# Designing an antibody Fv against a LuxR family regulator

The target is a LuxR family transcriptional regulator from Burkholderiaceae.

Target sequence: MEADRPPAIDTSFLCAAFGLTRREAALAALLARGDDLRLAARQLNIEIGTARGYLKQVLAKTDTHRQAELVAFLLRGGLQPVGLRSRGSA

Starting Fv, numbered sequentially along each chain: VH: EVQLVESGPSLVKPSQTLSLTCSVTGDSNTYNASNWIRKFPGNKLEFMGYINAIGNSFYKPSLKSRISITRDTSKNQYFLQLNSVTAEDTATYYCARLIAASYYNSKLKVYWGQGTSVTVSS VL: DIQMTQTTSSLSASLGDGITISCRASQDIFDDLNWYQQKPDGTVKLLIYYADNLASGVPSRFSGSGSGTDYSLTISNLEQEDIATYFCQQDVETIGTFGGGTKLEIK

Here is the predicted structure of the unmutated complex.
Amino acid sequence: MEADRPPAIDTSFLCAAFGLTRREAALAALLARGDDLRLAARQLNIEIGTARGYLKQVLAKTDTHRQAELVAFLLRGGLQPVGLRSRGSA
Amino acid sequence: EVQLVESGPSLVKPSQTLSLTCSVTGDSNTYNASNWIRKFPGNKLEFMGYINAIGNSFYKPSLKSRISITRDTSKNQYFLQLNSVTAEDTATYYCARLIAASYYNSKLKVYWGQGTSVTVSS
Amino acid sequence: DIQMTQTTSSLSASLGDGITISCRASQDIFDDLNWYQQKPDGTVKLLIYYADNLASGVPSRFSGSGSGTDYSLTISNLEQEDIATYFCQQDVETIGTFGGGTKLEIK
Repeated sequence: MEADRPPAIDTSFLCAAFGLTRREAALAALLARGDDLRLAARQLNIEIGTARGYLKQVLAKTDTHRQAELVAFLLRGGLQPVGLRSRGSA
Repeated sequence: EVQLVESGPSLVKPSQTLSLTCSVTGDSNTYNASNWIRKFPGNKLEFMGYINAIGNSFYKPSLKSRISITRDTSKNQYFLQLNSVTAEDTATYYCARLIAASYYNSKLKVYWGQGTSVTVSS
Repeated sequence: DIQMTQTTSSLSASLGDGITISCRASQDIFDDLNWYQQKPDGTVKLLIYYADNLASGVPSRFSGSGSGTDYSLTISNLEQEDIATYFCQQDVETIGTFGGGTKLEIK
């Protein structure tokens, strides 16, 4: 049935909702797809240290604390309207 | 149709706090980031900061010690507070919102208010 | 922070002409550049994002190009409604910075 993977999370949505920069949103989308950080860094043509910096910013902007939590957060959001999230001001 | 309207004082004395409100109508979506931008005399723009969909705020480093951006989601209102103003804070202040309608393939839309002019003068 | 320079502060052109507005960053911004239009009445809209993508509802006579530190906005077949000031903005930093703007006048 499924010919392709589920579509990647839209980077424009991540920027609009969380204020991610475009590079941060691109990293987040790759990680949510299942890439590890080193692979994501190669795909973005950046050094691993830069990718770690982007990940730190993504975690801060999504109020998540580690990559596994971030990925779960993003994948759960893809299955729900964004307005149903219970963590608004926290 | 989404509309953003800035409101607040047009004149503030030096050393006081500037407080502005952005009221959003036509969009009950509270999960989009809301931004504050100002335009100085001479048409130079400065992105001041934003509050994101989950309520976290981020600020331009040079303003961080005196700026606060908050929200009241029940009223769909966003607030800018700038402490210890000087004549250099004289500007037109805008709020802006980015909207992406779909988690998976969205067109980005950007809405700006018309701006509110603030003069800081004795 | 990253400085954005628009060396041309104003341009004058005729209806139907093409023009190009330049924007230079103080360091590589990885195509993460937006173009905004502010009309004389103060209204602002996004024209181009990520250097060369047209925003929703923007006519195809607008186009963006460039890479690294040097970027351009091109407007072909100028129309009266294109009278505006055009700003570039880098979106690499959490709080991006704007260029100084280029005011377009049509004779």

All structures and mutational effects described here come from computation, and none has been measured experimentally.

## 1. VH Tyr31 to Asp

Mutating VH Tyr31 to Asp in the starting Fv, our first parent, is predicted to be severely damaging. This CDR-H1 tyrosine only grazes target Ala17, and the mutant cannot be placed reliably on the target. The new negative charge may be unwelcome, but the contacts do not explain so large a loss.

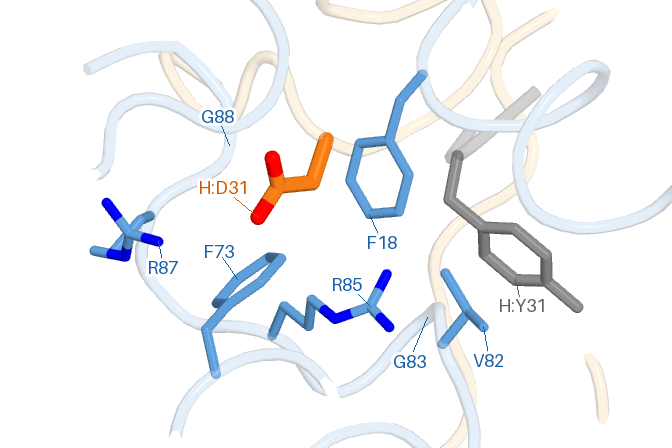
VH Tyr31 (gray) to Asp (orange), overlaid on the parent's pose, with target residues including Phe18, Phe73 and Val82 in blue. Each close-up shows one of several predicted models, with close polar atoms joined by dashes; a bond that most other predictions lack is treated as absent in the text.

## 2. VL Glu93 to Tyr

With VL Glu93 to Tyr, the design ranks worse than the parent. Either side chain at this CDR-L3 position merely brushes target Thr21, so the ring adds no appreciable packing and the cause of the decline is unclear.

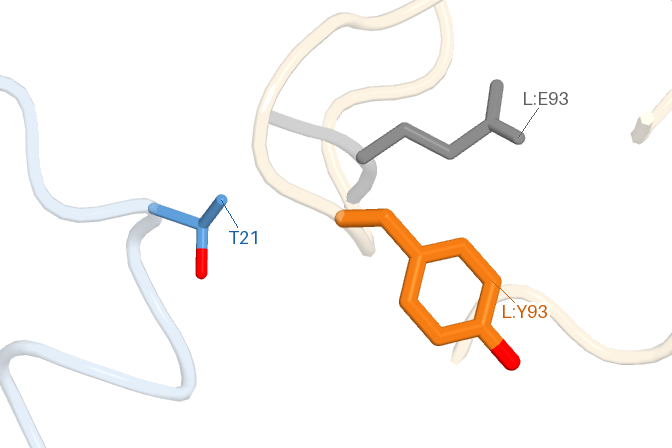
VL Glu93 to Tyr, beside target Thr21.

## 3. VH Tyr31 to Asp and VL Asp32 to Leu

Combining VH Tyr31 to Asp with VL Asp32 to Leu gives a far poorer predicted binder. In the parent, VL Asp32 of CDR-L1 forms a salt bridge with target Arg22, which leucine cannot do. However, the mutant's binding mode is uncertain, and the VH mutation was already very damaging alone, so we cannot judge the leucine.

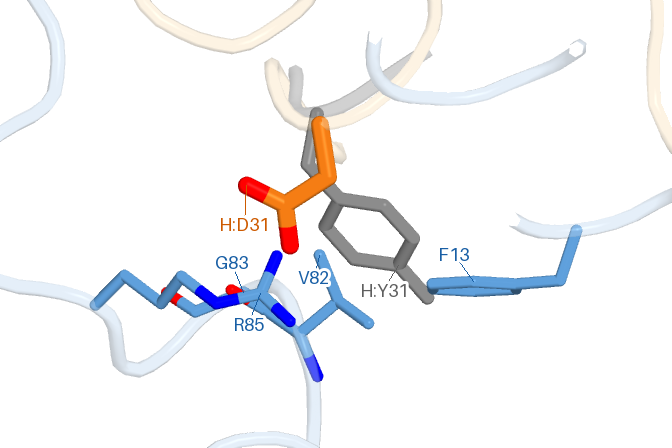
VH Tyr31 to Asp, overlaid on the parent's pose, with target Phe13, Val82, Gly83 and Arg85.

## 4. VH Asn105 to Leu

VH Asn105 to Leu, in CDR-H3, is predicted to destabilize the complex. Both residues make only glancing contact with target Asp10. A hydrophobic group may suit the neighborhood of a carboxylate less well than an amide does, though no lost contact supports this.

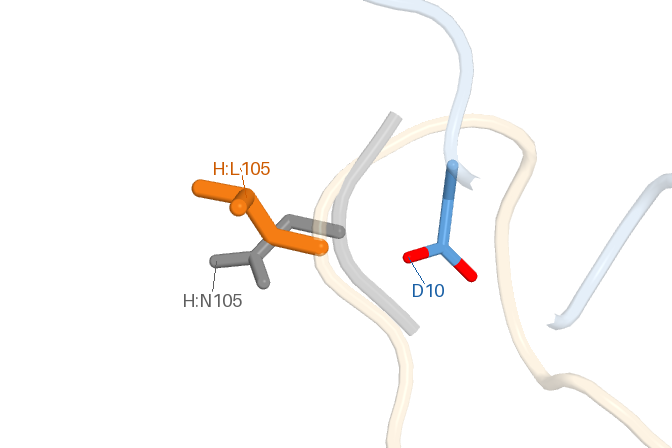
VH Asn105 to Leu, beside target Asp10.

## 5. VH Phe58 to Tyr and VH Ser106 to Pro

The design carrying VH Phe58 to Tyr and VH Ser106 to Pro ranks far worse. In the parent, the CDR-H2 phenylalanine rests against target Lys61, and the serine skims target Asp10 and Ser12. The mutant yields no trustworthy model of the complex. Proline might distort CDR-H3 by restricting its backbone, but the two effects cannot be separated.

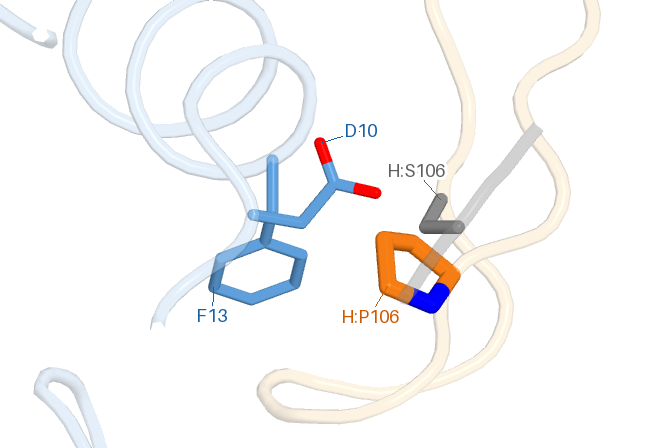
VH Ser106 to Pro, with target Asp10 and Phe13.

## 6. VH Leu98 to Val and VL Asp32 to Glu

With VH Leu98 to Val and VL Asp32 to Glu, the Fv is predicted to bind more weakly. Valine preserves the CDR-H3 contact with target Ala16. The longer glutamate gives up the salt bridge to target Arg22, instead lying against target Arg23 and hydrogen bonding to its backbone. Elsewhere, VL Thr94 gains a hydrogen bond to target Gln57, while VH Tyr104 loses its packing against target Ala8 and Ile9. Conserving a charge does not necessarily conserve its partner.

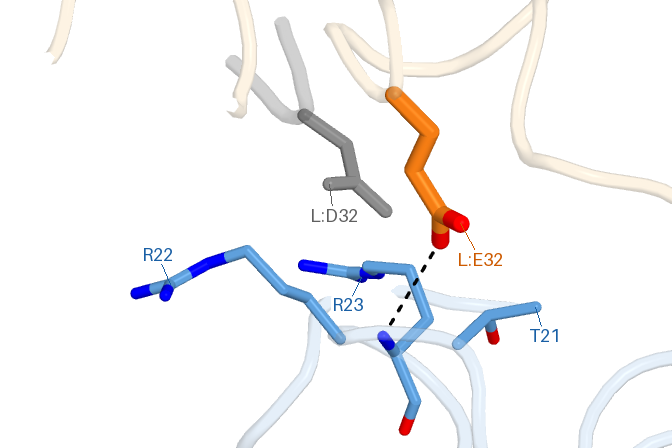
VL Asp32 to Glu, with target Thr21, Arg22 and Arg23.

## 7. VH Ile54 to Leu

VH Ile54 to Leu is predicted to be tolerated, with no gain to carry forward. In CDR-H2, isoleucine contacts target Thr62 and Asp63, whereas leucine contacts target Phe18, Thr62 and Leu79. The two isomers seem to find roughly equivalent packing.

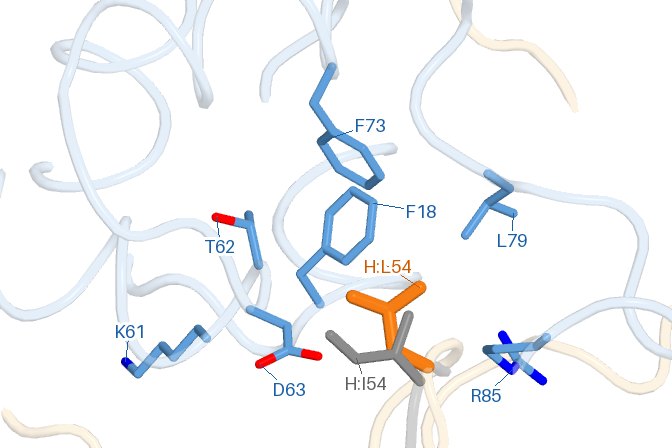
VH Ile54 to Leu, with target residues including Phe18, Thr62, Asp63 and Leu79.

## 8. VL Thr94 to Gln

VL Thr94 to Gln makes a much poorer predicted binder. The CDR-L3 threonine both packs against target Lys61 and hydrogen bonds to it. Glutamine is also polar but may be too long to reproduce that geometry, a tentative reading because the mutant has no dependable modelled position.

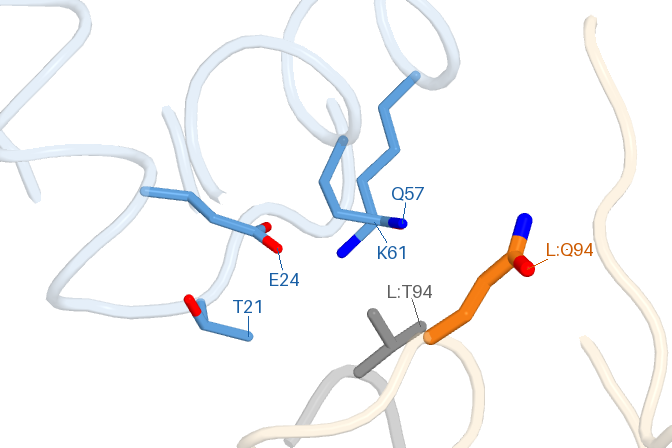
VL Thr94 to Gln, with target Thr21, Glu24, Gln57 and Lys61.

## 9. VH Asn32 to Ser and VH Ala33 to Thr

Together, VH Asn32 to Ser and VH Ala33 to Thr are predicted to be strongly advantageous, and this design becomes the parent. Serine, like asparagine, hardly reaches target Ala16 and Ala17. Threonine keeps the main-chain hydrogen bond to target Ala16, adds a side-chain bond to that residue's backbone, and packs against target Ala16 and Phe18. VH Tyr31 also settles onto target Phe13, although VL Asp91 loses its salt bridge to target Arg22.

Threonine's hydroxyl and methyl groups plausibly suit exposed backbone beside a hydrophobic patch, but the credit belongs to the CDR-H1 pair.

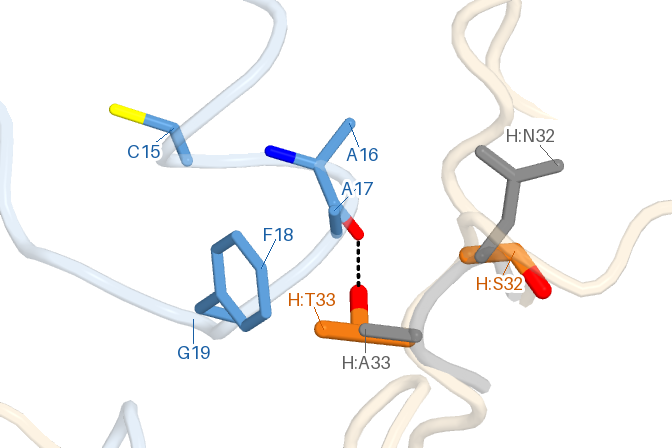
VH Asn32 to Ser and VH Ala33 to Thr, with target Cys15 through Gly19.

## 10. VH Ile54 to Tyr and VH Ser106 to Arg

On the new parent, VH Ile54 to Tyr with VH Ser106 to Arg is predicted to destabilize the complex greatly. Tyrosine retains the contacts isoleucine now makes with target Phe18 and Thr62 and adds Phe73, while arginine only skirts target Asp10 and Ser12. Meanwhile, VH Asn56 loses its hydrogen bond to the backbone of target Ala60, and VH Tyr103 loses its main-chain bond to target Asp10 and its packing against Leu74. The added bulk may displace both loops.

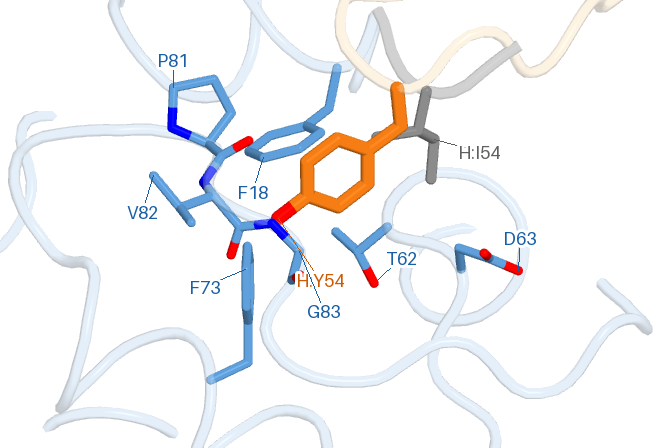
VH Ile54 to Tyr, with target residues including Phe18, Thr62 and Phe73.

## 11. VH Asn56 to Lys

With VH Asn56 to Lys, the Fv is predicted to bind more tightly and becomes the next parent. This CDR-H2 position trades its hydrogen bond to the backbone of target Ala60 for packing and a salt bridge with target Asp63. Lysine's reach and positive charge apparently outweigh both that bond and the loss of VH Tyr103 packing against target Leu74.

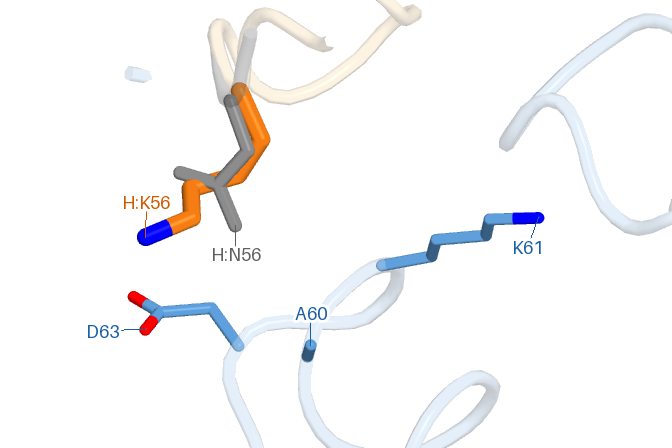
VH Asn56 to Lys, with target Ala60, Lys61 and Asp63.

## 12. VH Leu98 to Val

On its own, VH Leu98 to Val ranks about level with the parent and is not retained. Either aliphatic side chain covers target Ala16. This points to VL Asp32 to Glu as the likelier liability in design 6, although the parent has since changed.

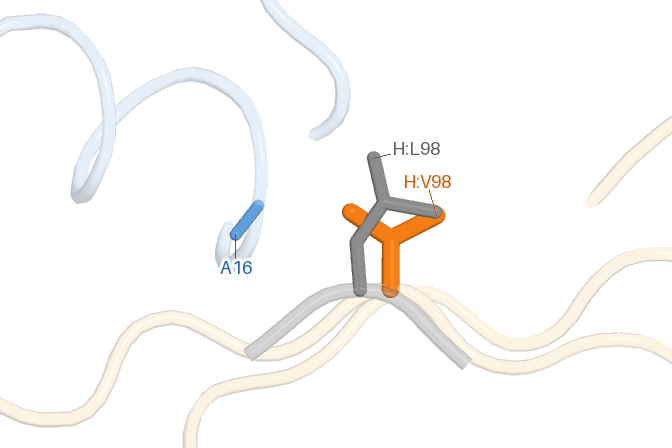
VH Leu98 to Val, beside target Ala16.

## 13. VH Phe58 to Tyr and VH Ser106 to Arg

Pairing VH Phe58 to Tyr with VH Ser106 to Arg gives a poorer predicted binder. Tyrosine stays against target Lys61 and adds a hydrogen bond to the backbone of target Ala60. The main chain of VH residue 106 switches its hydrogen bond from target Asp10 to Ser12, with the arginine lying against Asp10. VH Leu108 also gains contact with target Ser12. These apparently favorable additions leave the decline unexplained.

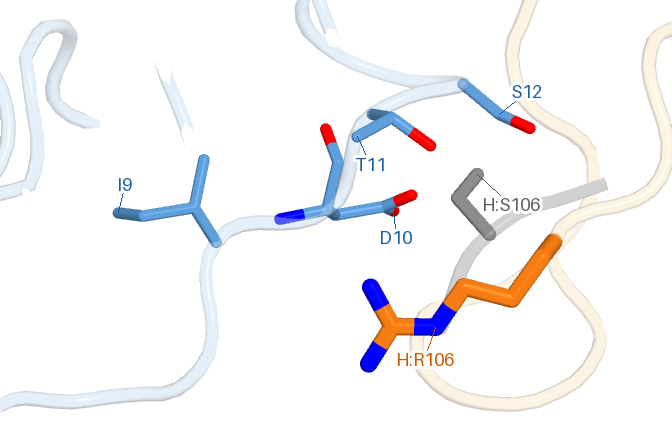
VH Ser106 to Arg, with target Ile9 through Ser12.

## 14. VH Asn52 to Tyr

VH Asn52 to Tyr is predicted to be highly damaging. The CDR-H2 asparagine bridges two target segments through hydrogen bonds to the backbones of Phe18 and Lys61. Tyrosine packs against target Ala17, Phe18 and Lys61 but keeps only the Lys61 bond.

VH Thr33 also loses its packing against target Phe18, and VH Lys56 its salt bridge to target Asp63, though they find new bonds to the target backbone at Cys15 and Ala60, respectively. The ring is probably too large for this network.

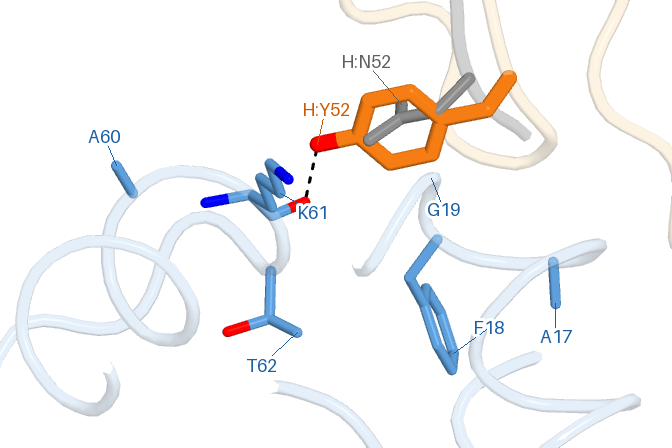
VH Asn52 to Tyr, with target residues including Ala17, Phe18 and Lys61.

## 15. VH Tyr31 to Phe

VH Tyr31 to Phe is predicted to be neutral, so the parent stands. Phenylalanine keeps the contact with target Phe13 and also reaches target Leu79 and Gln80, without evident benefit. The hydroxyl appears dispensable.

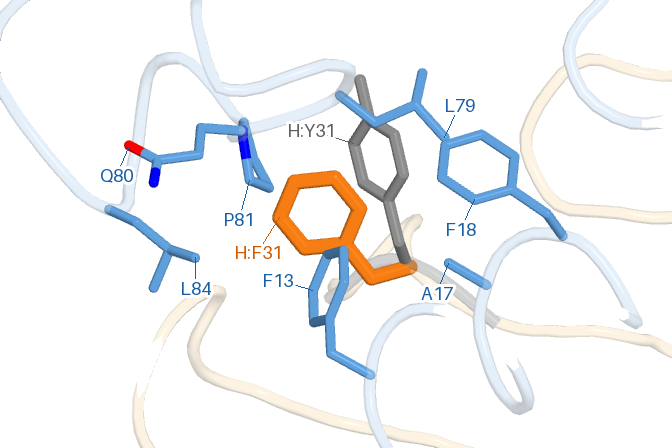
VH Tyr31 to Phe, with target residues including Phe13, Leu79 and Gln80.

## 16. VH Tyr31 to Asn

VH Tyr31 to Asn is predicted to be tolerated, but it does not displace the parent. Asparagine still meets target Phe13 and adds Leu79, so a ring seems unnecessary. Because asparagine and aspartate are similar in size, charge is the likelier problem in design 1, allowing for the different parent.

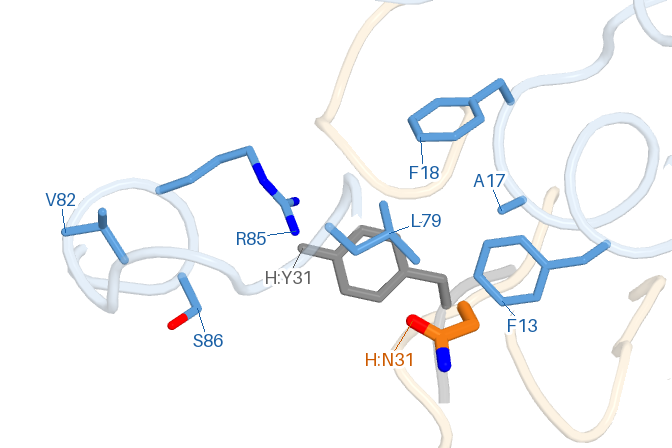
VH Tyr31 to Asn, with target residues including Phe13, Ala17 and Leu79.

## 17. VH Tyr103 to Lys and VL Glu93 to Tyr

The design with VH Tyr103 to Lys and VL Glu93 to Tyr ranks worse. In CDR-H3, lysine preserves packing against target Ile9 and Phe13 and hydrogen bonds to the target backbone at Asp10 and Leu74. It loses contact with target Gly77 but bonds to the backbone of Arg76.

VL residue 93 still only grazes target Thr21, while VL Val92 and Thr94 gain hydrogen bonds to target Thr21 and Gln57, respectively. The VL mutation ranked worse alone in design 2, so the lysine need not be responsible.

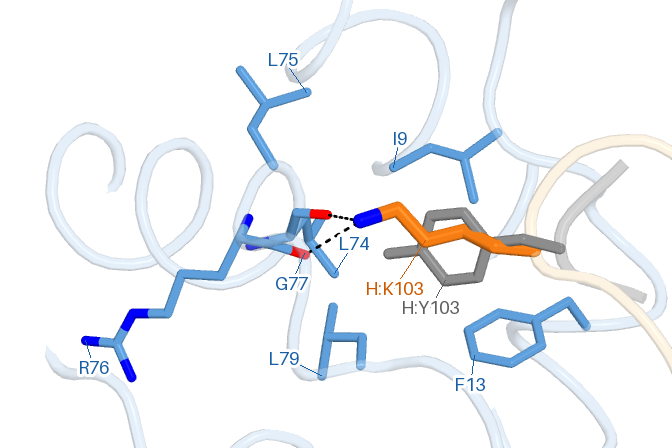
VH Tyr103 to Lys, with target residues including Ile9, Phe13, Leu74 and Arg76.

## What this target wants from a binder

The best is design 11, which carries VH Asn32 to Ser, Ala33 to Thr and Asn56 to Lys and ranks far better than the starting Fv, with a confidently predicted interface.

Final sequence: VH: EVQLVESGPSLVKPSQTLSLTCSVTGDSNTYSTSNWIRKFPGNKLEFMGYINAIGKSFYKPSLKSRISITRDTSKNQYFLQLNSVTAEDTATYYCARLIAASYYNSKLKVYWGQGTSVTVSS VL: DIQMTQTTSSLSASLGDGITISCRASQDIFDDLNWYQQKPDGTVKLLIYYADNLASGVPSRFSGSGSGTDYSLTISNLEQEDIATYFCQQDVETIGTFGGGTKLEIK

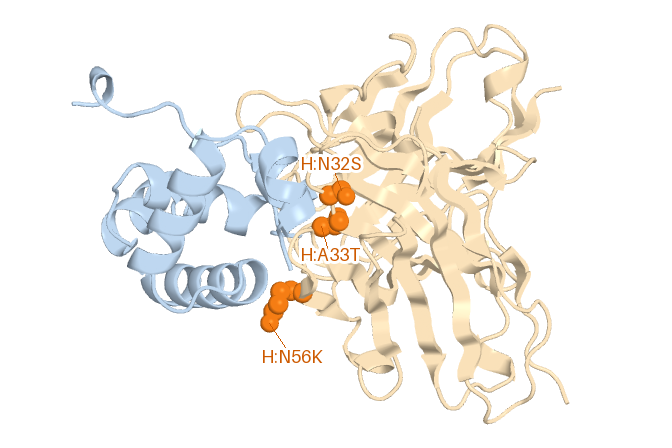
The final complex, with the target in pale blue, the Fv in pale orange and the mutated side chains as orange spheres.

The predictions favor a binder that hydrogen bonds to the target backbone from Ala16 to Gly19, using VH Thr33, Tyr50, Asn52 and Ala53. Compact polar side chains do best at VH 52 and, as a Ser and Thr pair, at VH 32 and 33. Nearby, the models prefer a lysine at VH 56 for target Asp63, a medium aliphatic residue at VH 54, and VH Phe58 with the short, polar VL Thr94 against target Lys61.

VH Tyr103 and Tyr104 cover the hydrophobic surface around target Ile9, while VL Phe30, Asp32 and Tyr50 pack along target Arg22 and Arg23. There is latitude at VH 31, which accepts the neutral Tyr, Phe or Asn, and at VH 98, which accepts Leu or Val.

The predictions argue against aspartate at VH 31, leucine at VH 105, tyrosine at VH 52 or VL 93, and glutamine at VL 94. Tyrosine at VH 54 or 58 and replacements of VH Ser106 or VL Asp32 also look risky, though these appear only in combinations. Overall, the models favor preserving the existing hydrogen-bond network over adding bulk for extra contacts.